User: My target is an MmcQ/YjbR family DNA-binding protein from Brevundimonas sp.: MTRDQMFACALEQPGAEDSTLHGGRCVRVRGHWIVNDSREPDALALALDHATVAFLMETEPAAYFQTPHFHGWPAVLVRYGVADPGRLREQIEKAWARRATKAQRRARGMD

The starting minibinder is: SYEDRSPAERLDQLNMVIALAADMISAPDIDAEQKRRARDPLRRLEELAAAVEDPAEREKAQRRLRELREQLQ

Backbone model:
Amino acid sequence: MTRDQMFACALEQPGAEDSTLHGGRCVRVRGHWIVNDSREPDALALALDHATVAFLMETEPAAYFQTPHFHGWPAVLVRYGVADPGRLREQIEKAWARRATKAQRRARGMD
Amino acid sequence: SYEDRSPAERLDQLNMVIALAADMISAPDIDAEQKRRARDPLRRLEELAAAVEDPAEREKAQRRLRELREQLQ
């Protein structure tokens, strides 16, 4: 997946808004960022629960990582050109679902 | 790696992550567990901010982090 494809995937989600945060591109759902520019080369920040972050970094460390600034936050850096595109789409949907309304999740069968 | 970055690049990353953290902490639906879990990573950002060489940029980052710590109380 390219950088632009990753942002496009996030923006396809119901209620997703294209935005900025501290001079970087940001996709928000209900006011909360889900995908953001990271200042890391060839990587974007993805907002996910702590358990999912730990799992991705353990099982796919070539694609998912944290720098010291990110340690302990519910966010992971993803090398979008390395990550499997299908699995990355699933994680973007999961990031959306964390911020979506109950009705939005139910409409997708993610309740 | 992060440690191979210039001081300017590290400062830029610090300020980006402070902005991301501010967005998470200021969420109106943040709960007590999320606040508790934010304490240690916020302390890590405070330690990184204290190492910033430029006094003006150090003070700016430290002021932002104090505001975030106040929101966690």

How does it sit?

Expert: Its first helix lies across target Leu21, His22, Trp33, His69, Phe70 and Trp73, and its second covers Trp73 and neighbouring histidines. Binder Arg5, Asp12 and Asp23 form salt bridges with target Glu40, Arg39 and Arg28, respectively. All structures and binding effects here come from computation, not measurement.

User: What does Leu14Arg/Ala38Arg do to the binder?

Expert: Leu14 rests on target His69, and Ala38 on target Trp73. Predicted affinity is much lower. No reliable pose emerges, perhaps because long, charged side chains fit poorly against these rings.

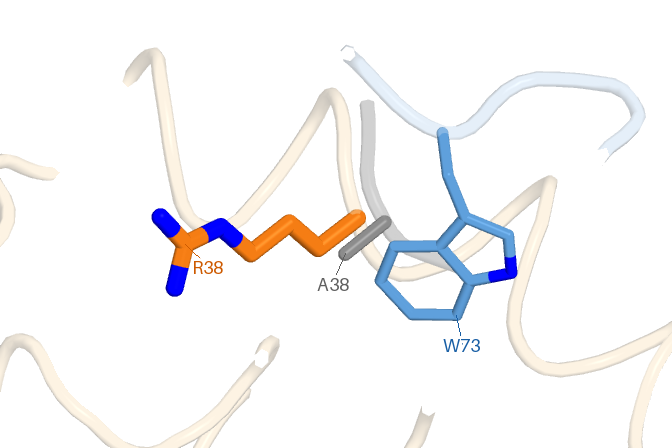
Ala38Arg near target Trp73, overlaid on the earlier pose, with the old side chain gray, the new orange and target residues blue. These views use one predicted model apiece and draw its polar contacts as dashes; the text counts only contacts that most of the models share.

User: And Met16Tyr/Leu20Tyr/Asp23Trp?

Expert: Met16 touches target His22 and Arg39; Leu20, target Leu21, Trp33, Asn36 and Phe70; Asp23, target Arg28 and Trp33. This is a far poorer predicted binder. Tyr16 gains hydrogen bonds, but Tyr20 loses target Leu21, Asn36 and Phe70, and Trp23 cannot form the salt bridge. Those losses probably dominate.

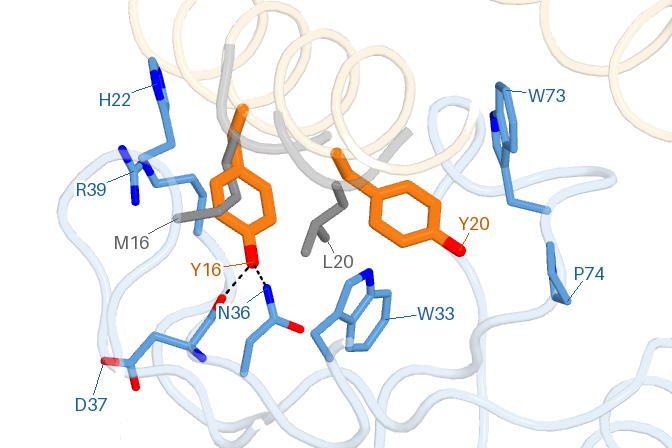
Met16Tyr and Leu20Tyr with target His22, Trp33, Asn36 and Trp73.

User: What about Met16Ala/Leu45Ile?

Expert: Met16 spans target His22 and Arg39, while Leu45 meets target His69 and Trp73. The modelled interface deteriorates sharply. Each replacement loses its histidine contact, suggesting that reach matters.

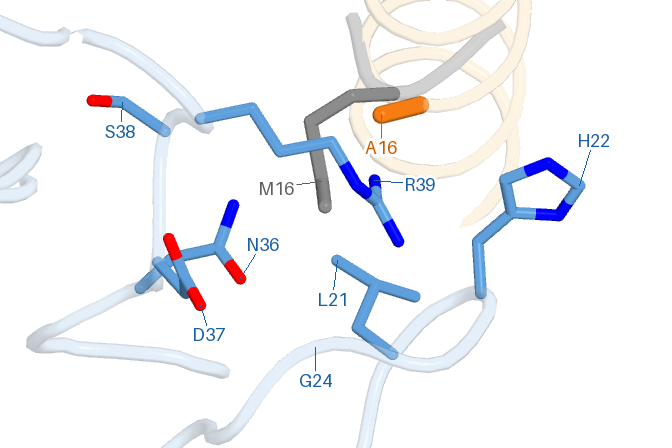
Met16Ala beside target His22 and Arg39.

User: How does Tyr2His/Asp29His fare?

Expert: Tyr2 packs against target Pro68 and His69, hydrogen-bonding to the latter; Asp29 grazes target His32. The variant is predicted to bind worse. His2 finds no stable partner and His29 only brushes target Arg30, so lost tyrosine packing may be responsible.

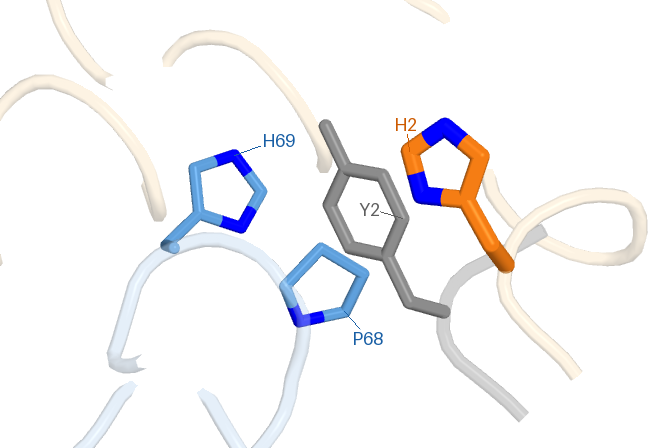
Tyr2His near target Pro68 and His69.

User: Asp23Ser/Asp29Tyr?

Expert: Asp23 pairs with target Arg28 and bonds to the backbone of target Trp33; Asp29 is peripheral. Predicted affinity is lower. Tyr29 makes no lasting contact, and Ser23 hydrogen-bonds to Arg28 without the charge pairing or backbone bond, probably a weaker anchor.

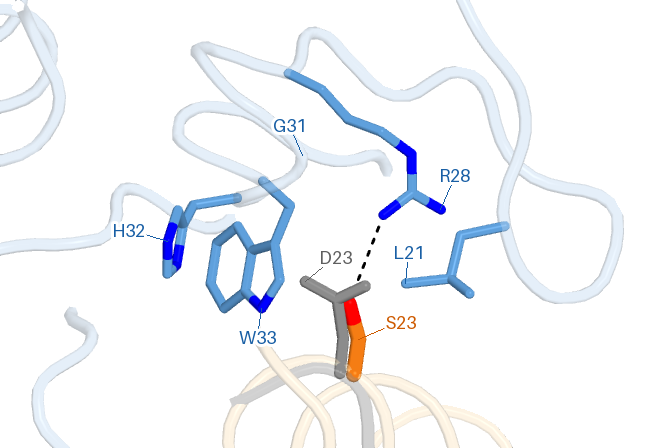
Asp23Ser with target Arg28 and Trp33.

User: What happens with Asp12Gln/Leu20Phe?

Expert: Asp12 bridges to target Arg39, and Leu20 nestles among target Leu21, Trp33, Asn36 and Phe70. The result is a poorer predicted binder. Phe20 keeps those neighbours and adds target Ala45, but neutral Gln12 scarcely reaches Arg39. The lost charge pair or crowding by the ring could explain it.

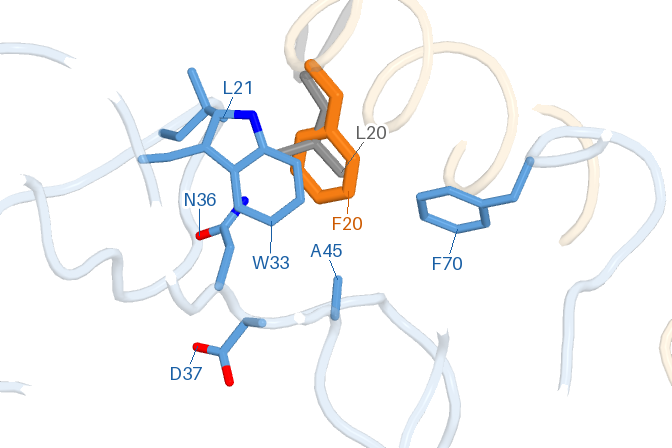
Leu20Phe among target Leu21, Trp33, Ala45 and Phe70.

User: And Arg5Thr/Met16Trp?

Expert: Arg5 pairs with target Glu40; Met16 lies against target His22 and Arg39. The modelled interface deteriorates. Thr5 loses the salt bridge, and although Trp16 spreads more widely, binder Leu20 loses target Asn36. The indole may be too bulky.

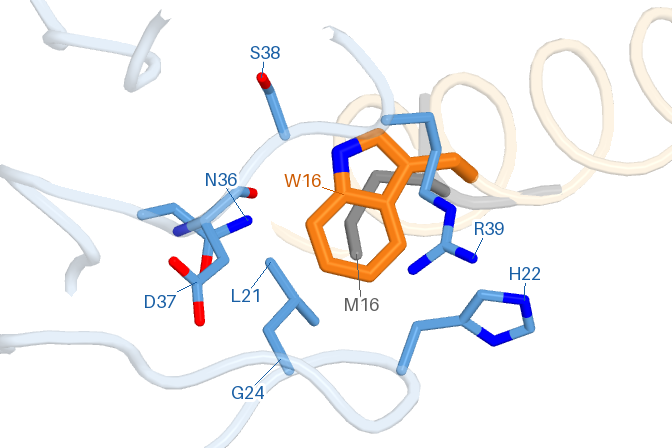
Met16Trp with target His22, Asn36 and Arg39.

User: Arg5Met/Ile25Val?

Expert: Arg5 supplies the bridge to target Glu40, and Ile25 touches target Trp73. Predicted affinity is essentially unchanged. Val25 retains its contact while Met5 only skims Glu40, so that bridge looks dispensable.

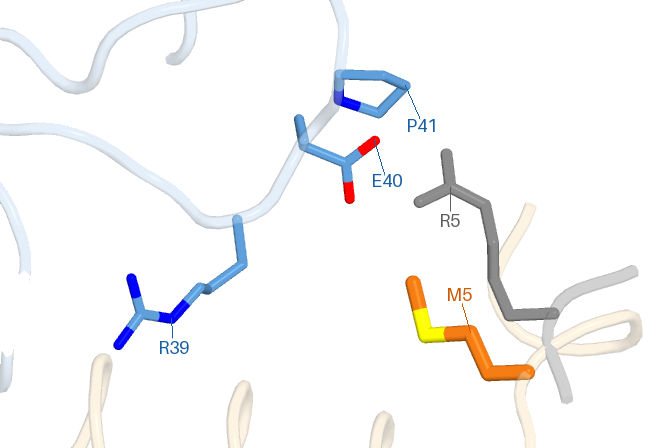
Arg5Met beside target Glu40.

User: What about Gln13Leu/Met16Tyr?

Expert: Gln13 hydrogen-bonds to target Glu40, and Met16 contacts target His22 and Arg39. Predicted affinity is higher, making this the incumbent. Leu13 packs against target Arg39 and His69. Tyr16 adds target Ser38 and Phe70 and hydrogen-bonds to target Asn36. Broader packing with a polar anchor plausibly helps, and tyrosine's earlier poor showing probably reflects its accompanying mutations.

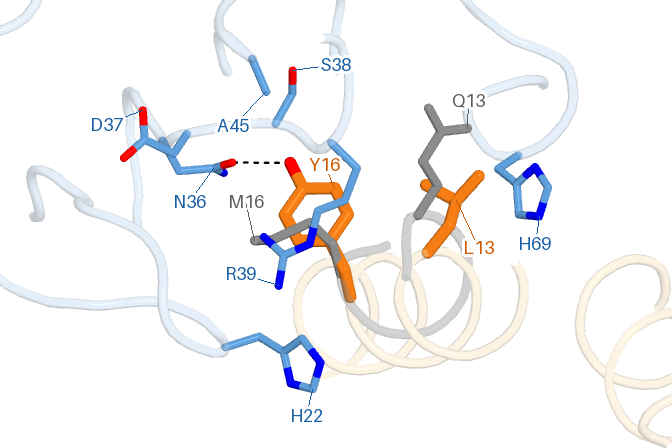
Gln13Leu and Met16Tyr with target Asn36, Arg39 and His69.

User: On that background, Asn15Glu/Val17Phe/Met24Trp?

Expert: Asn15 grazes target His22, Val17 touches target His69, and Met24 meets target Trp33, Trp73 and Pro74. The modelled interface improves, and all three carry forward. Glu15 hydrogen-bonds to His22, Phe17 adds target Phe70 and Trp73, and Trp24 trades Trp33 for target His50. Larger rings probably cover this aromatic surface better, though no mutation is isolated.

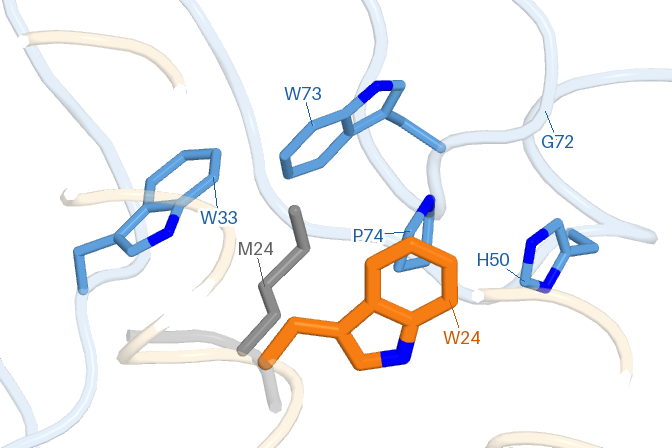
Met24Trp with target His50, Trp73 and Pro74.

User: How about Phe17Tyr/Arg37Met?

Expert: Phe17 contacts target His69, Phe70 and Trp73; Arg37 leans on target His50. The variant is predicted to bind much worse. Met37 keeps His50, but Tyr17 loses Trp73, binder Trp24 loses His50, and binder Asp23 loses a salt bridge to target Arg99. The added hydroxyl may disturb the seating.

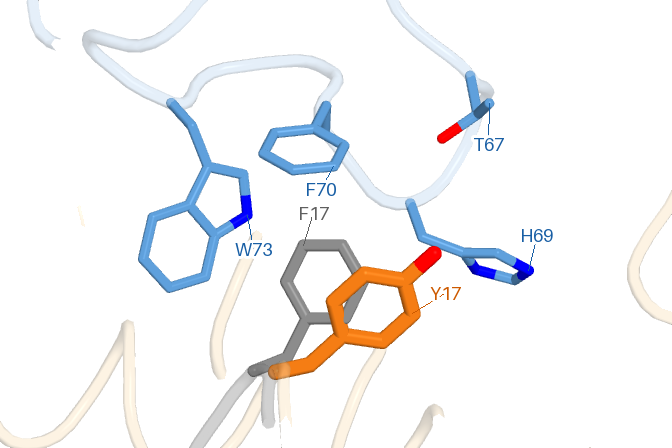
Phe17Tyr among target His69, Phe70 and Trp73.

User: Ala19Asp/Leu20Met?

Expert: Ala19 touches target Leu21, and Leu20 now meets target Leu21, Trp33, Phe70 and Trp73. The modelled interface holds about level, so the incumbent stays. Asp19 adds a hydrogen bond to target His22, while flexible Met20 keeps leucine's partners. Both seem tolerated, though their effects could cancel.

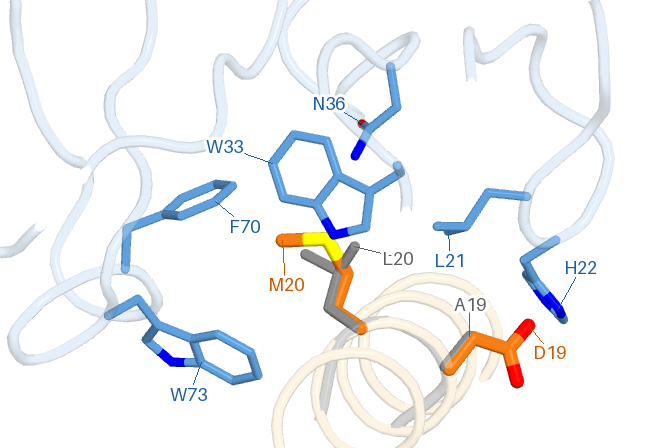
Ala19Asp and Leu20Met with target Leu21, His22 and Trp33.

User: And Ala19Asp/Gln34Glu?

Expert: Ala19 sits against target Leu21; Gln34 brushes target His50 and Pro74. This better predicted binder becomes the incumbent. Asp19 again bonds to target His22, and Glu34 bonds to His50. Carboxylates make good partners for histidine, but the comparison with the previous variant cannot separate a gain from Glu34 from a cost of Met20.

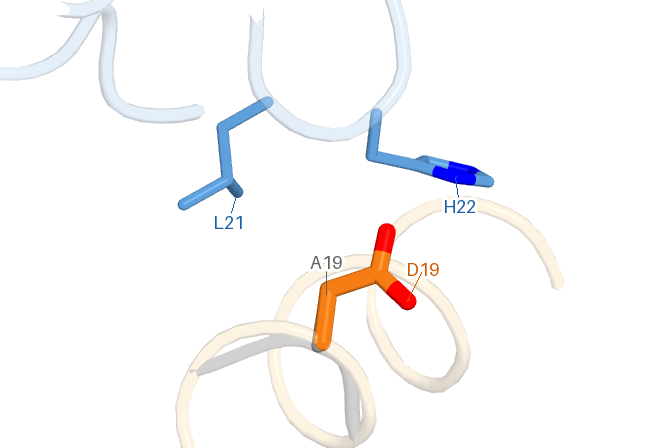
Ala19Asp beside target Leu21 and His22.

User: What does Tyr16Arg/Asp19Tyr do?

Expert: Tyr16 packs on target Leu21, Asn36, Ser38, Arg39 and Phe70; Asp19 bonds to target His22. Predicted affinity is far lower. Arg16 puts positive charge beside Arg39, and binder positions 12, 15 and 19 all lose their His22 hydrogen bonds. Repulsion and lost bonding probably both contribute.

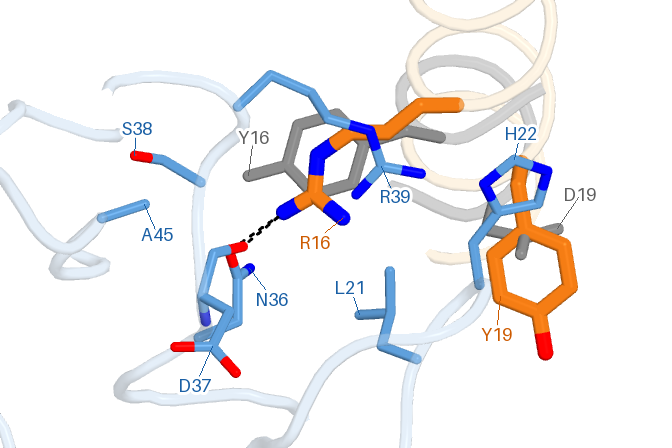
Tyr16Arg and Asp19Tyr with target His22, Asn36 and Arg39.

User: Leu20Tyr/Ser26Tyr/Arg37Asn?

Expert: Leu20 occupies its hydrophobic site, Ser26 skims target His32, and Arg37 touches target His50. The modelled interface deteriorates greatly. Tyr26 and Asn37 keep similar contacts, whereas Tyr20 again loses target Leu21 and Phe70, suggesting a poor fit for its polar-tipped ring.

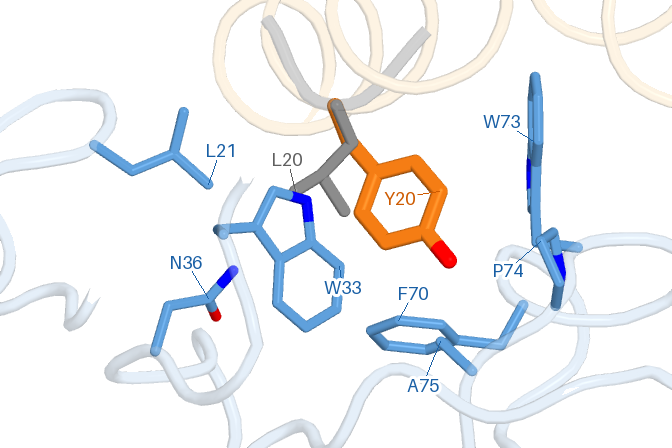
Leu20Tyr among target Leu21, Trp33, Phe70 and Trp73.

User: What about Leu20His/Asp23Tyr?

Expert: Leu20 lies between target Leu21 and the aromatics; Asp23 bridges to target Arg28 and Arg99 and bonds to target His32 and Trp33. The variant is a much poorer predicted binder. His20 bonds to target Asn36 but loses target Phe70. Tyr23 hydrogen-bonds to Arg28, which probably cannot replace both salt bridges.

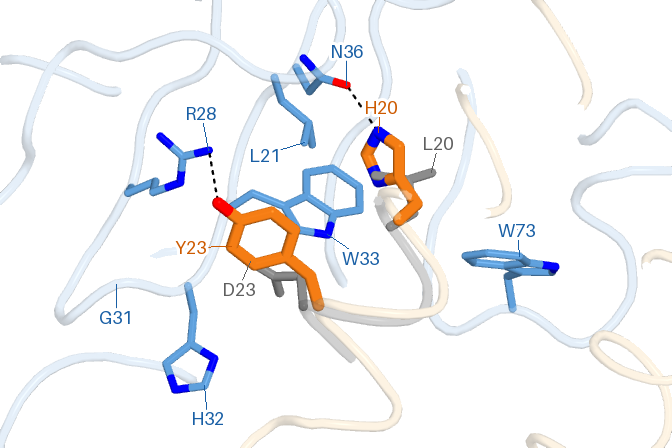
Leu20His and Asp23Tyr with target Arg28, Trp33 and Asn36.

User: And Tyr16Glu/Phe17Met?

Expert: Tyr16 packs broadly and bonds to target Asn36; Phe17 covers target His69, Phe70 and Trp73. The pair is predicted to bind far worse. Glu16 gains a salt bridge to target Arg39 but loses Asn36, and Met17 retains only His69. A charge pair apparently cannot compensate for losing both rings.

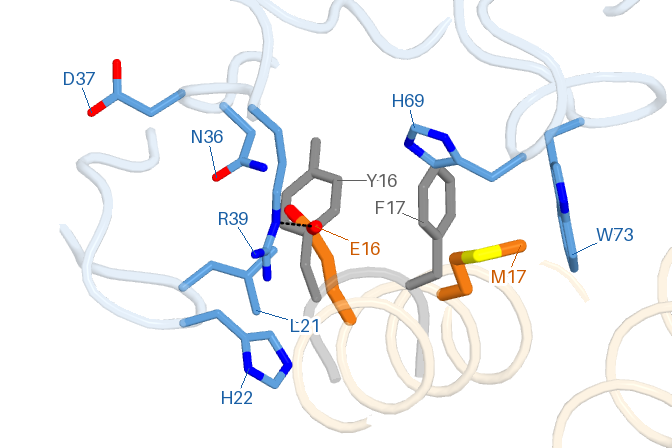
Tyr16Glu and Phe17Met with target Arg39, His69 and Trp73.

User: Which design comes out best overall?

Expert: The one carrying Gln13Leu/Asn15Glu/Met16Tyr/Val17Phe/Ala19Asp/Met24Trp/Gln34Glu. Its modelled interface is confident, and its predicted affinity is far higher than the starting design's. Its sequence is: SYEDRSPAERLDLLEYFIDLAADWISAPDIDAEEKRRARDPLRRLEELAAAVEDPAEREKAQRRLRELREQLQ

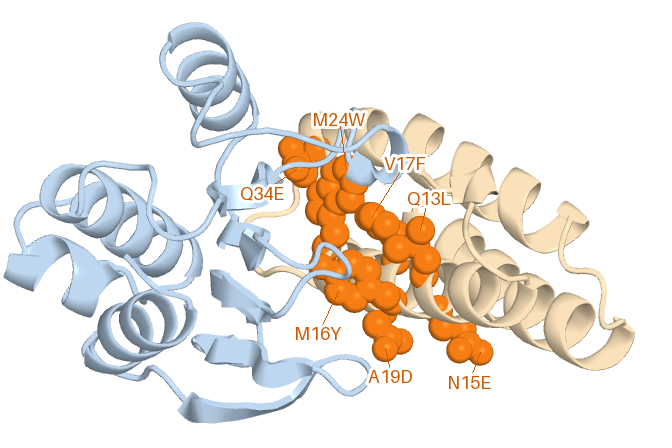
The final complex, with the target pale blue, the binder pale orange and changed side chains as orange spheres.

User: So what does this target want?

Expert: The predictions favor a hydrophobic core on the binder's first helix: leucine at 13, tyrosine at 16 bonding to target Asn36, and Phe17 and Trp24 against the patch around target Trp73. Position 20 suits leucine, with methionine apparently tolerated.

Around that core they favor acidic binder residues: Asp23 for target Arg28 and Arg99, Asp12 for target Arg39, Glu15 and Asp19 for target His22, and Glu34 for target His50.

They argue against rings at binder position 20, losing the acid at 23, tiny or charged residues at 16, tyrosine or methionine at 17, and arginines at 14 and 38 together. Because every variant combines mutations, each single-position preference remains an inference.